Designing an antibody against a DsrE family protein

The target is a DsrE family protein from Bacillota: MSNKVLIIIATGEKEKALTGFFFAINSLKNEWFESVKVVLMGPSENLMANNQELQELTSDIFKYESPFACRFIAENNGLSENLVGQGYEVEYVGPIIATFIKAGYLPMVY

The starting antibody, with heavy (HC) and light (LC) chains each numbered sequentially: VH: EVKLEESGAELVRPGASVTLSCAASGYTSTSSNIHWVKQPPVGGLEWIGTLFMGTGVEAYNQNFKGRATLTADKSSSTAYMELRSLTSEDSAVYYCTRGSVDSDDESFYRGLAYWGQGTSVTVSS VL: DIQMTQSPSSLSASLGGKVTITCQSSQDVGFFVGWYQHKPGKGPRLLIHYADILGPDIPSRFSGSGSGRDYSFSISNLEPEDTATYYCLQRFDRPYTFGAGTKLELK

Modelled complex:
Amino acid sequence: MSNKVLIIIATGEKEKALTGFFFAINSLKNEWFESVKVVLMGPSENLMANNQELQELTSDIFKYESPFACRFIAENNGLSENLVGQGYEVEYVGPIIATFIKAGYLPMVY
Amino acid sequence: EVKLEESGAELVRPGASVTLSCAASGYTSTSSNIHWVKQPPVGGLEWIGTLFMGTGVEAYNQNFKGRATLTADKSSSTAYMELRSLTSEDSAVYYCTRGSVDSDDESFYRGLAYWGQGTSVTVSS
Amino acid sequence: DIQMTQSPSSLSASLGGKVTITCQSSQDVGFFVGWYQHKPGKGPRLLIHYADILGPDIPSRFSGSGSGRDYSFSISNLEPEDTATYYCLQRFDRPYTFGAGTKLELK
């Protein structure tokens, strides 16, 4: 049974994105899993780059790990500098997701 | 041209505090996050912590949590690390290091890309 | 914490030759491995990131490979300027951790 979780946040919906982030943050704070990794892709990148309330509500995650954000989307929308400054690793996330899944991470998508 | 210039050598007594500085030039953006690394006289390199410039969030290696504080002054492009309650085990060279946020270059990245020259700290009894 | 076991701790090599340095991680770190060159009095210099991608302005005689837990770093066509200490670094998980280093000396 996997003790490693990959949380993919792809939604543009504020409350669904927060649900994914809060699950990740609580999982990290309480050590529910051996490893928790987070990836932003799709509309969630614009959401997190442009919404200060969401940034403040979720900033604790950067004390524990640096979530990834899709480089293709970030560059096309001019978000890279903002996301990097918050603490995201802005990278091509397809290979990263594949690497985590092959390493036994259970994907959860929000 | 990106450069990180660190403050000069420090000789301090046990129990004291020291604040090291790291001045950046040549960056087109202030979003590049700042990492600090320790190199003791014997042994390898040790990551101390990271200051995330966009949010002000601080992340620390547990070995330094509570004794180190990372700050920055954006107006002077200078980062600081305060290290408190010094012991002889804190004698080391301390580096600041930053990544790049310029995405036009394929080699763009990736934290710990540009390094300062290091600051020597000697803690003597 | 993830341990990076680097070997050898030191080596000597001839000009024009090739050397290989290895790091083994205590757990799977994917491609989140970098290699650094460090000379006394200077800051480390990034050579390889993401296991096999050359850093900016780094000659192609430097190379990296590996995945999972086993990583290799090689220098071909050795030059006198390659005398230095070399470190691997994992950035898969915090705290980020370095190998103990490999001292390379050219004869």

All structures here are computed, and each swap's effect on binding is likewise a prediction, not a measurement.

Problem: What happens with tryptophan in place of HC Phe52 and leucine in place of HC Phe108?

Solution: Predicted binding is much weaker, so the starting design remains the parent sequence. HC Phe52 rests against target Phe62, Gln86 and Gly87. The bulkier tryptophan loses Gln86, and hydrogen bonds to target Glu81 and Val84 vanish elsewhere, suggesting a poorer fit. The leucine keeps target Arg71 and adds Val90.

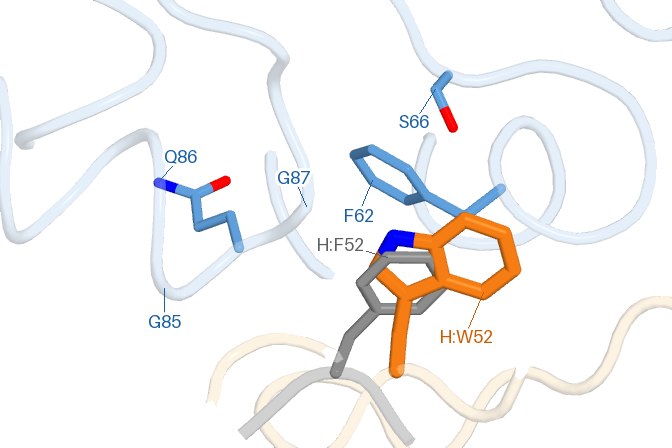
Tryptophan in place of HC Phe52 near target Phe62, Gln86 and Gly87, with the old side chain gray, the new one orange and target residues blue. These views use one predicted model apiece and draw its polar contacts as dashes; only those that persist from model to model count as bonds in the text.

Problem: How does a mutant fare with isoleucine in place of HC Phe52 and leucine in place of LC Tyr50?

Solution: It is inferior by the score and is dropped. Isoleucine keeps the phenylalanine's partners, but leucine has no hydroxyl to preserve the tyrosine's hydrogen bond to target Glu91. Losing either that bond or the flat ring at HC 52 could be responsible.

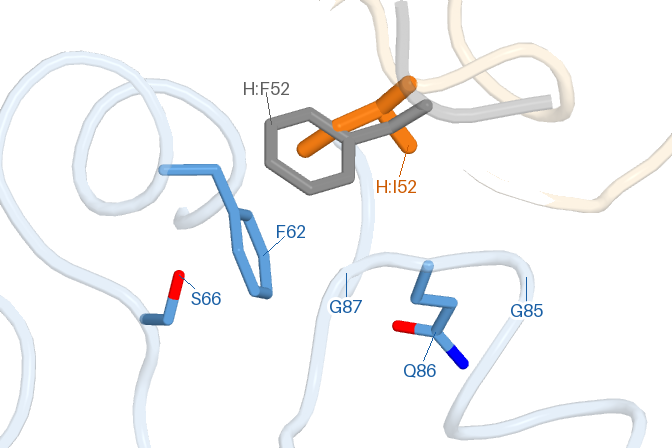
Isoleucine in place of HC Phe52, beside target Phe62, Gln86 and Gly87.

Problem: What about glycine in place of HC Ser31 and glutamine in place of HC Met53?

Solution: Predicted binding is about the same, and the parent sequence stays. Glycine gives up the serine's packing against target Glu81, while HC 53 only grazes target Gly85 before and after. Both positions seem peripheral.

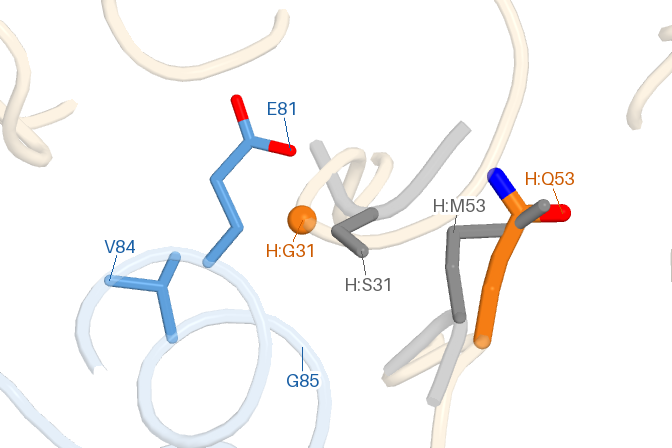
Glycine in place of HC Ser31 and glutamine in place of HC Met53, near target Glu81, Val84 and Gly85.

Problem: What follows from leucine in place of HC Phe108 and valine in place of LC Tyr96?

Solution: The mutant is about level by the score and is not kept. HC 108 trades target Arg71 for Ser80, and LC 96 loses a faint contact with target Ser66. Leucine is tolerated here, which casts suspicion on the first mutant's tryptophan.

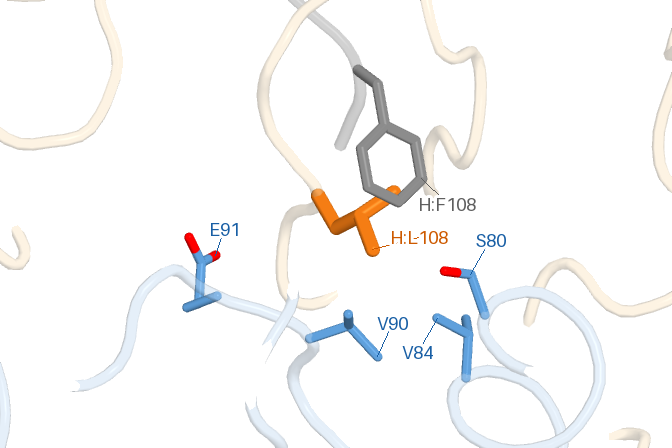
Leucine in place of HC Phe108 near target Ser80, Val84 and Val90, with the old binder overlaid on the new pose.

Problem: How does the complex respond to asparagine in place of HC Ser31 and aspartate in place of HC Phe52?

Solution: The pair is predicted to weaken binding greatly and is discarded. The mutant cannot be placed reliably on the target, so its contacts are unknown. Plausibly, a small charged group is a poor substitute for a ring against hydrophobic target Phe62.

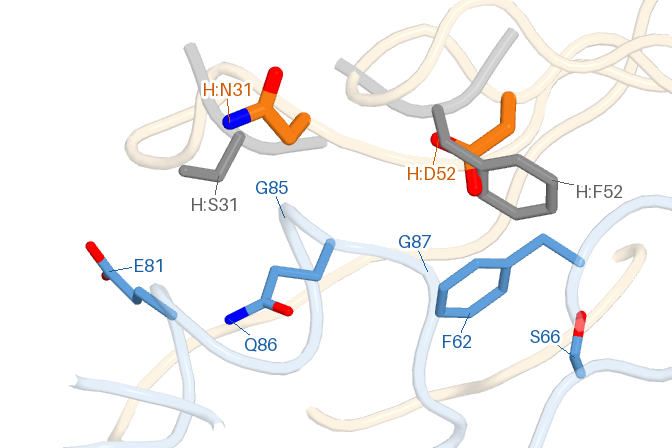
Aspartate in place of HC Phe52 and asparagine in place of HC Ser31, with target Phe62, Glu81 and Gln86.

Problem: What comes of tyrosine in place of HC Arg110 and glutamate in place of LC Arg94?

Solution: Predicted binding is weaker, and the parent sequence stands. The tyrosine gains packing and a hydrogen bond to the target Val90 backbone, and removes a positive charge near target Arg71, but forfeits a salt bridge to Glu91. LC Arg94 hydrogen-bonds to target Ser66 and the Phe62 backbone. Glutamate loses these bonds, despite making a backbone bond to Tyr64, and its charge may sit poorly near target Glu65.

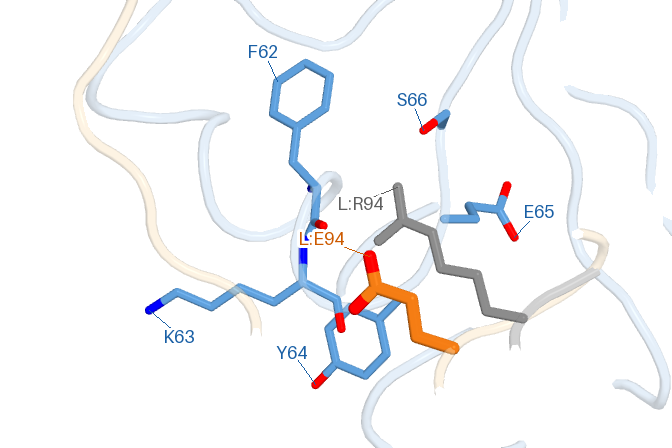
Glutamate in place of LC Arg94, alongside target Phe62 through Ser66.

Problem: What is the effect of arginine in place of HC Gly99 and asparagine in place of LC Phe31?

Solution: Predicted binding is stronger, and this mutant becomes the parent sequence. Where glycine makes no lasting contact, arginine forms a salt bridge with target Glu89. The asparagine gives up packing on target Ile96. The antibody also repositions: HC Thr55 gains contacts with target Ser59, Phe62 and the Gln86 backbone, while LC Tyr50 loses its hydrogen bond to Glu91. The salt bridge is a likely contributor, though neither swap is tested alone.

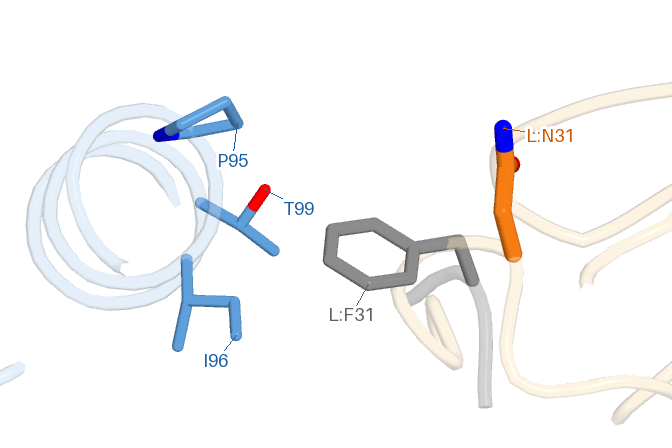
Asparagine in place of LC Phe31, near target Pro95, Ile96 and Thr99.

Problem: What happens with leucine in place of HC Phe52 and glutamate in place of HC Arg99?

Solution: This mutant is far inferior by the score and is set aside. Glutamate cannot pair with the like-charged target Glu89, so the salt bridge disappears. Leucine loses target Gln86, and HC Thr55 loses its new contacts. Both swaps may contribute.

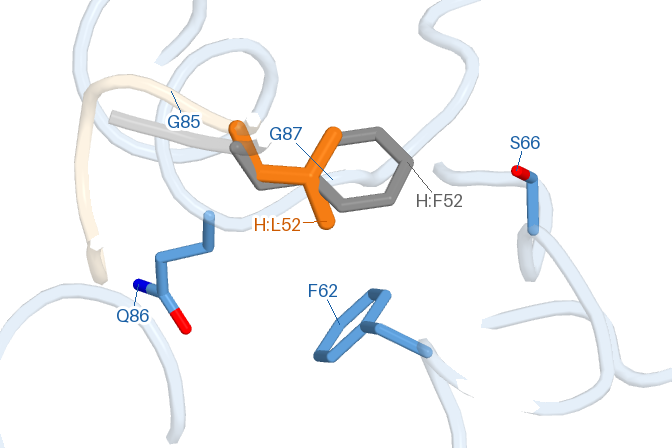
Leucine in place of HC Phe52, beside target Phe62, Gln86 and Gly87.

Problem: How about serine in place of HC Phe108 and isoleucine in place of HC Tyr109?

Solution: These swaps are predicted to weaken binding and are not kept. In the parent sequence, HC Phe108 now covers target Ser80, Glu81 and Val84, while HC Tyr109 lies against target Arg71, Glu75 and Val90 and hydrogen-bonds to Ser80. Serine only brushes Arg71 and isoleucine makes no stable contact, so this loop gives up much of its packing.

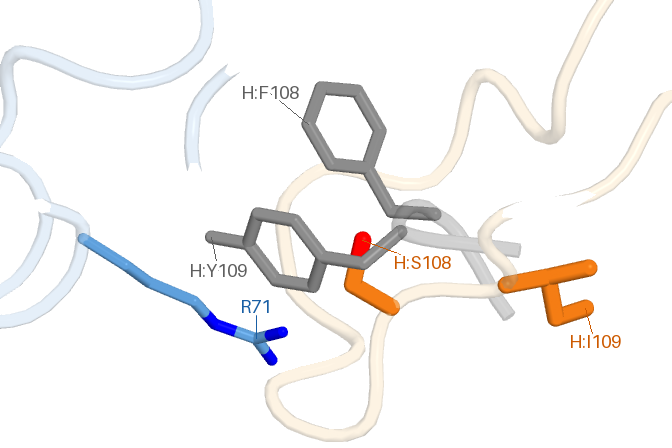
Isoleucine in place of HC Tyr109 and serine in place of HC Phe108 near target Arg71, with the old binder overlaid on the new pose.

Problem: What results from glycine in place of HC Tyr109 and leucine in place of LC Tyr96?

Solution: Predicted binding is far weaker, leaving the parent sequence unchanged. Glycine offers only a backbone hydrogen bond to target Glu91, and the leucine loses light contacts with target Ser66 and Glu89. The binding pose moves, and HC Phe52 and HC Thr55 shed packing. This suggests that HC Tyr109 helps hold the antibody in position.

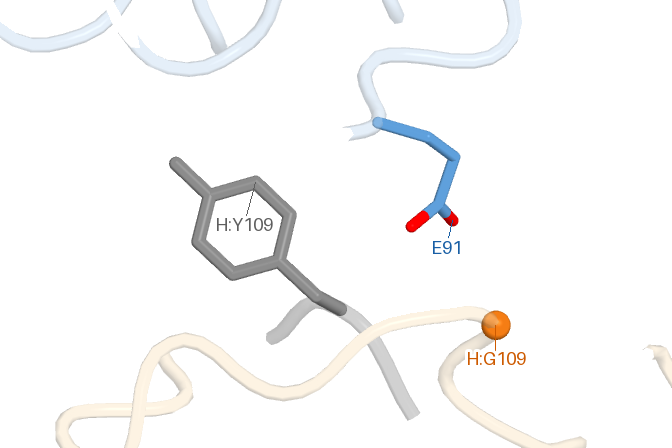
Glycine in place of HC Tyr109 near target Glu91, with the old binder overlaid on the new pose.

Problem: How does a mutant do with tyrosine in place of HC Gly54 and histidine in place of HC Thr55?

Solution: It is superior by the score and becomes the parent sequence. The glycine's backbone hydrogen bond with target Gly85 goes, but tyrosine packs against target Gln55 and Gln86 and hydrogen-bonds to Gln55. Histidine retains the threonine's contacts with target Ser59, Phe62 and Gln86. The tyrosine's added reach is an appealing explanation, although the histidine may help too.

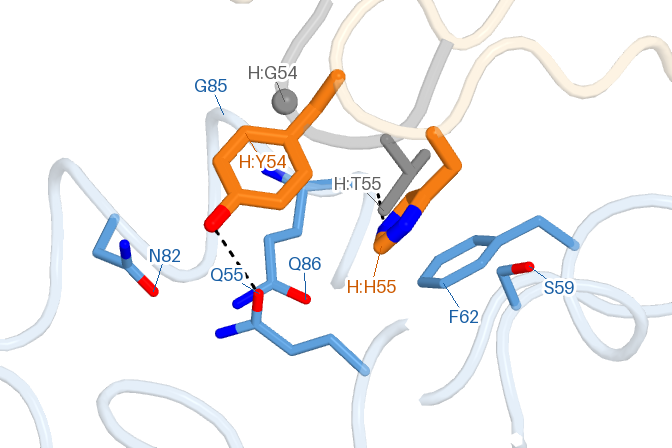
Histidine in place of HC Thr55 and tyrosine in place of HC Gly54, among target Gln55, Ser59, Phe62 and Gln86.

Problem: What about isoleucine in place of HC Phe108 and methionine in place of LC Tyr50?

Solution: Predicted binding is essentially unchanged, so the parent sequence stays. Isoleucine covers the same target Ser80, Glu81 and Val84, suggesting that a nonaromatic hydrophobic group suffices. Methionine packs against target Glu91, which the tyrosine by now only skims.

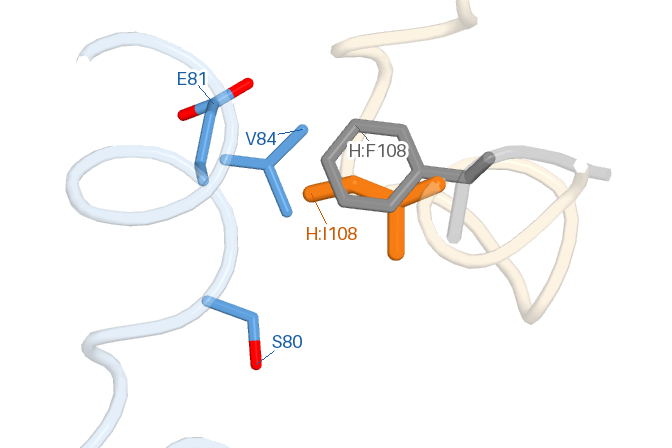
Isoleucine in place of HC Phe108, beside target Ser80, Glu81 and Val84.

Problem: What follows from histidine in place of HC Phe52 and phenylalanine in place of HC Arg110?

Solution: The mutant is predicted to weaken binding and is dropped. Histidine hydrogen-bonds to the target Phe62 backbone but loses Gly87, and HC Asn33 loses its bond to the target Val84 backbone. HC 110 has no stable contact before or after, so the smaller, more polar ring at HC 52 is the likelier cause.

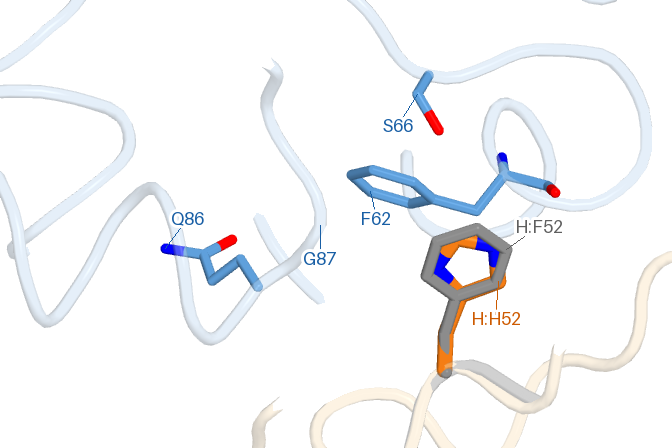
Histidine in place of HC Phe52, near target Phe62 and Gly87.

Problem: What comes of serine in place of LC Asp28 and asparagine in place of LC Asp93?

Solution: By the score the mutant roughly matches the parent sequence, which is retained. Serine loosens the contact with target Thr99. Asparagine turns a salt bridge with target Lys37 into a hydrogen bond but removes a negative charge near target Glu65, and those effects may cancel.

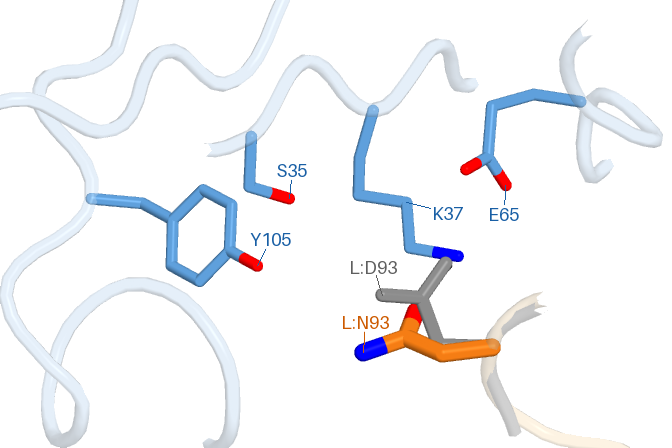
Asparagine in place of LC Asp93, near target Lys37 and Glu65.

Problem: What happens with alanine in place of HC Tyr109 and lysine in place of LC Arg94?

Solution: Predicted binding is weaker, and the swaps are discarded. Alanine loses the tyrosine's packing and its hydrogen bonds to target Glu75 and Ser80. Lysine keeps the charge and the bond to target Ser66, but not the contacts with Phe62, Tyr64 and Glu65, perhaps because it lacks arginine's broad, flat tip.

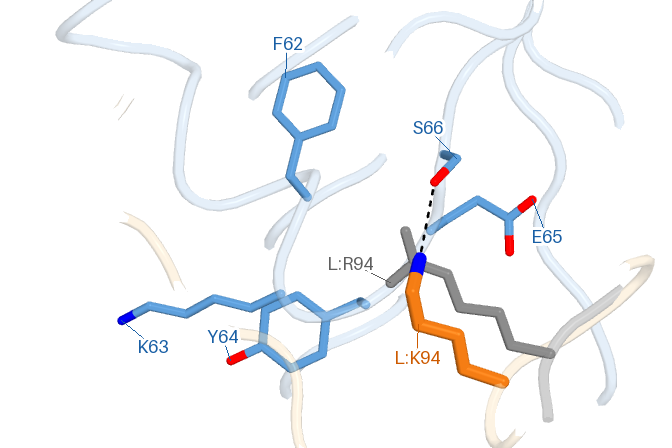
Lysine in place of LC Arg94, alongside target Phe62 through Ser66.

The best design overall carries HC Tyr54, HC His55, HC Arg99 and LC Asn31. Its interface is modelled confidently, and its predicted binding is much stronger than the starting design's.

Final sequence: VH: EVKLEESGAELVRPGASVTLSCAASGYTSTSSNIHWVKQPPVGGLEWIGTLFMYHGVEAYNQNFKGRATLTADKSSSTAYMELRSLTSEDSAVYYCTRRSVDSDDESFYRGLAYWGQGTSVTVSS VL: DIQMTQSPSSLSASLGGKVTITCQSSQDVGNFVGWYQHKPGKGPRLLIHYADILGPDIPSRFSGSGSGRDYSFSISNLEPEDTATYYCLQRFDRPYTFGAGTKLELK

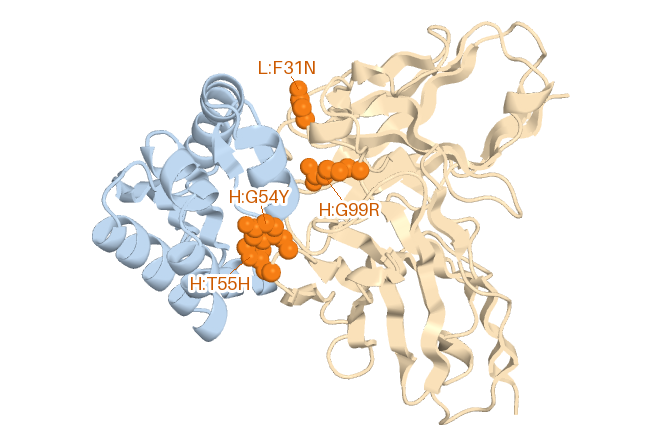
The final complex, with the target pale blue, the binder pale orange and side chains that differ from the start as orange spheres.

On this target, the predictions favor phenylalanine at HC 52 against target Phe62 and Gly87, with HC Tyr54 and HC His55 reaching target Gln55, Ser59 and Gln86. They favor positive charge facing target Glu89, supplied by HC Arg99 and LC Arg91. They also favor tyrosine at HC 109 for packing and hydrogen bonding around target Glu75 and Ser80, a sizeable hydrophobic neighbor at HC 108, and arginine at LC 94 along target Phe62 through Ser66. LC Phe32 and LC Phe92, never varied, cover target Phe68, Ile96 and Phe100.

Because every swap is tested in a pair, the cautions are inferences. The predictions argue against replacing HC Phe52, HC Tyr109 or LC Arg94, and against an acidic side chain at HC 99.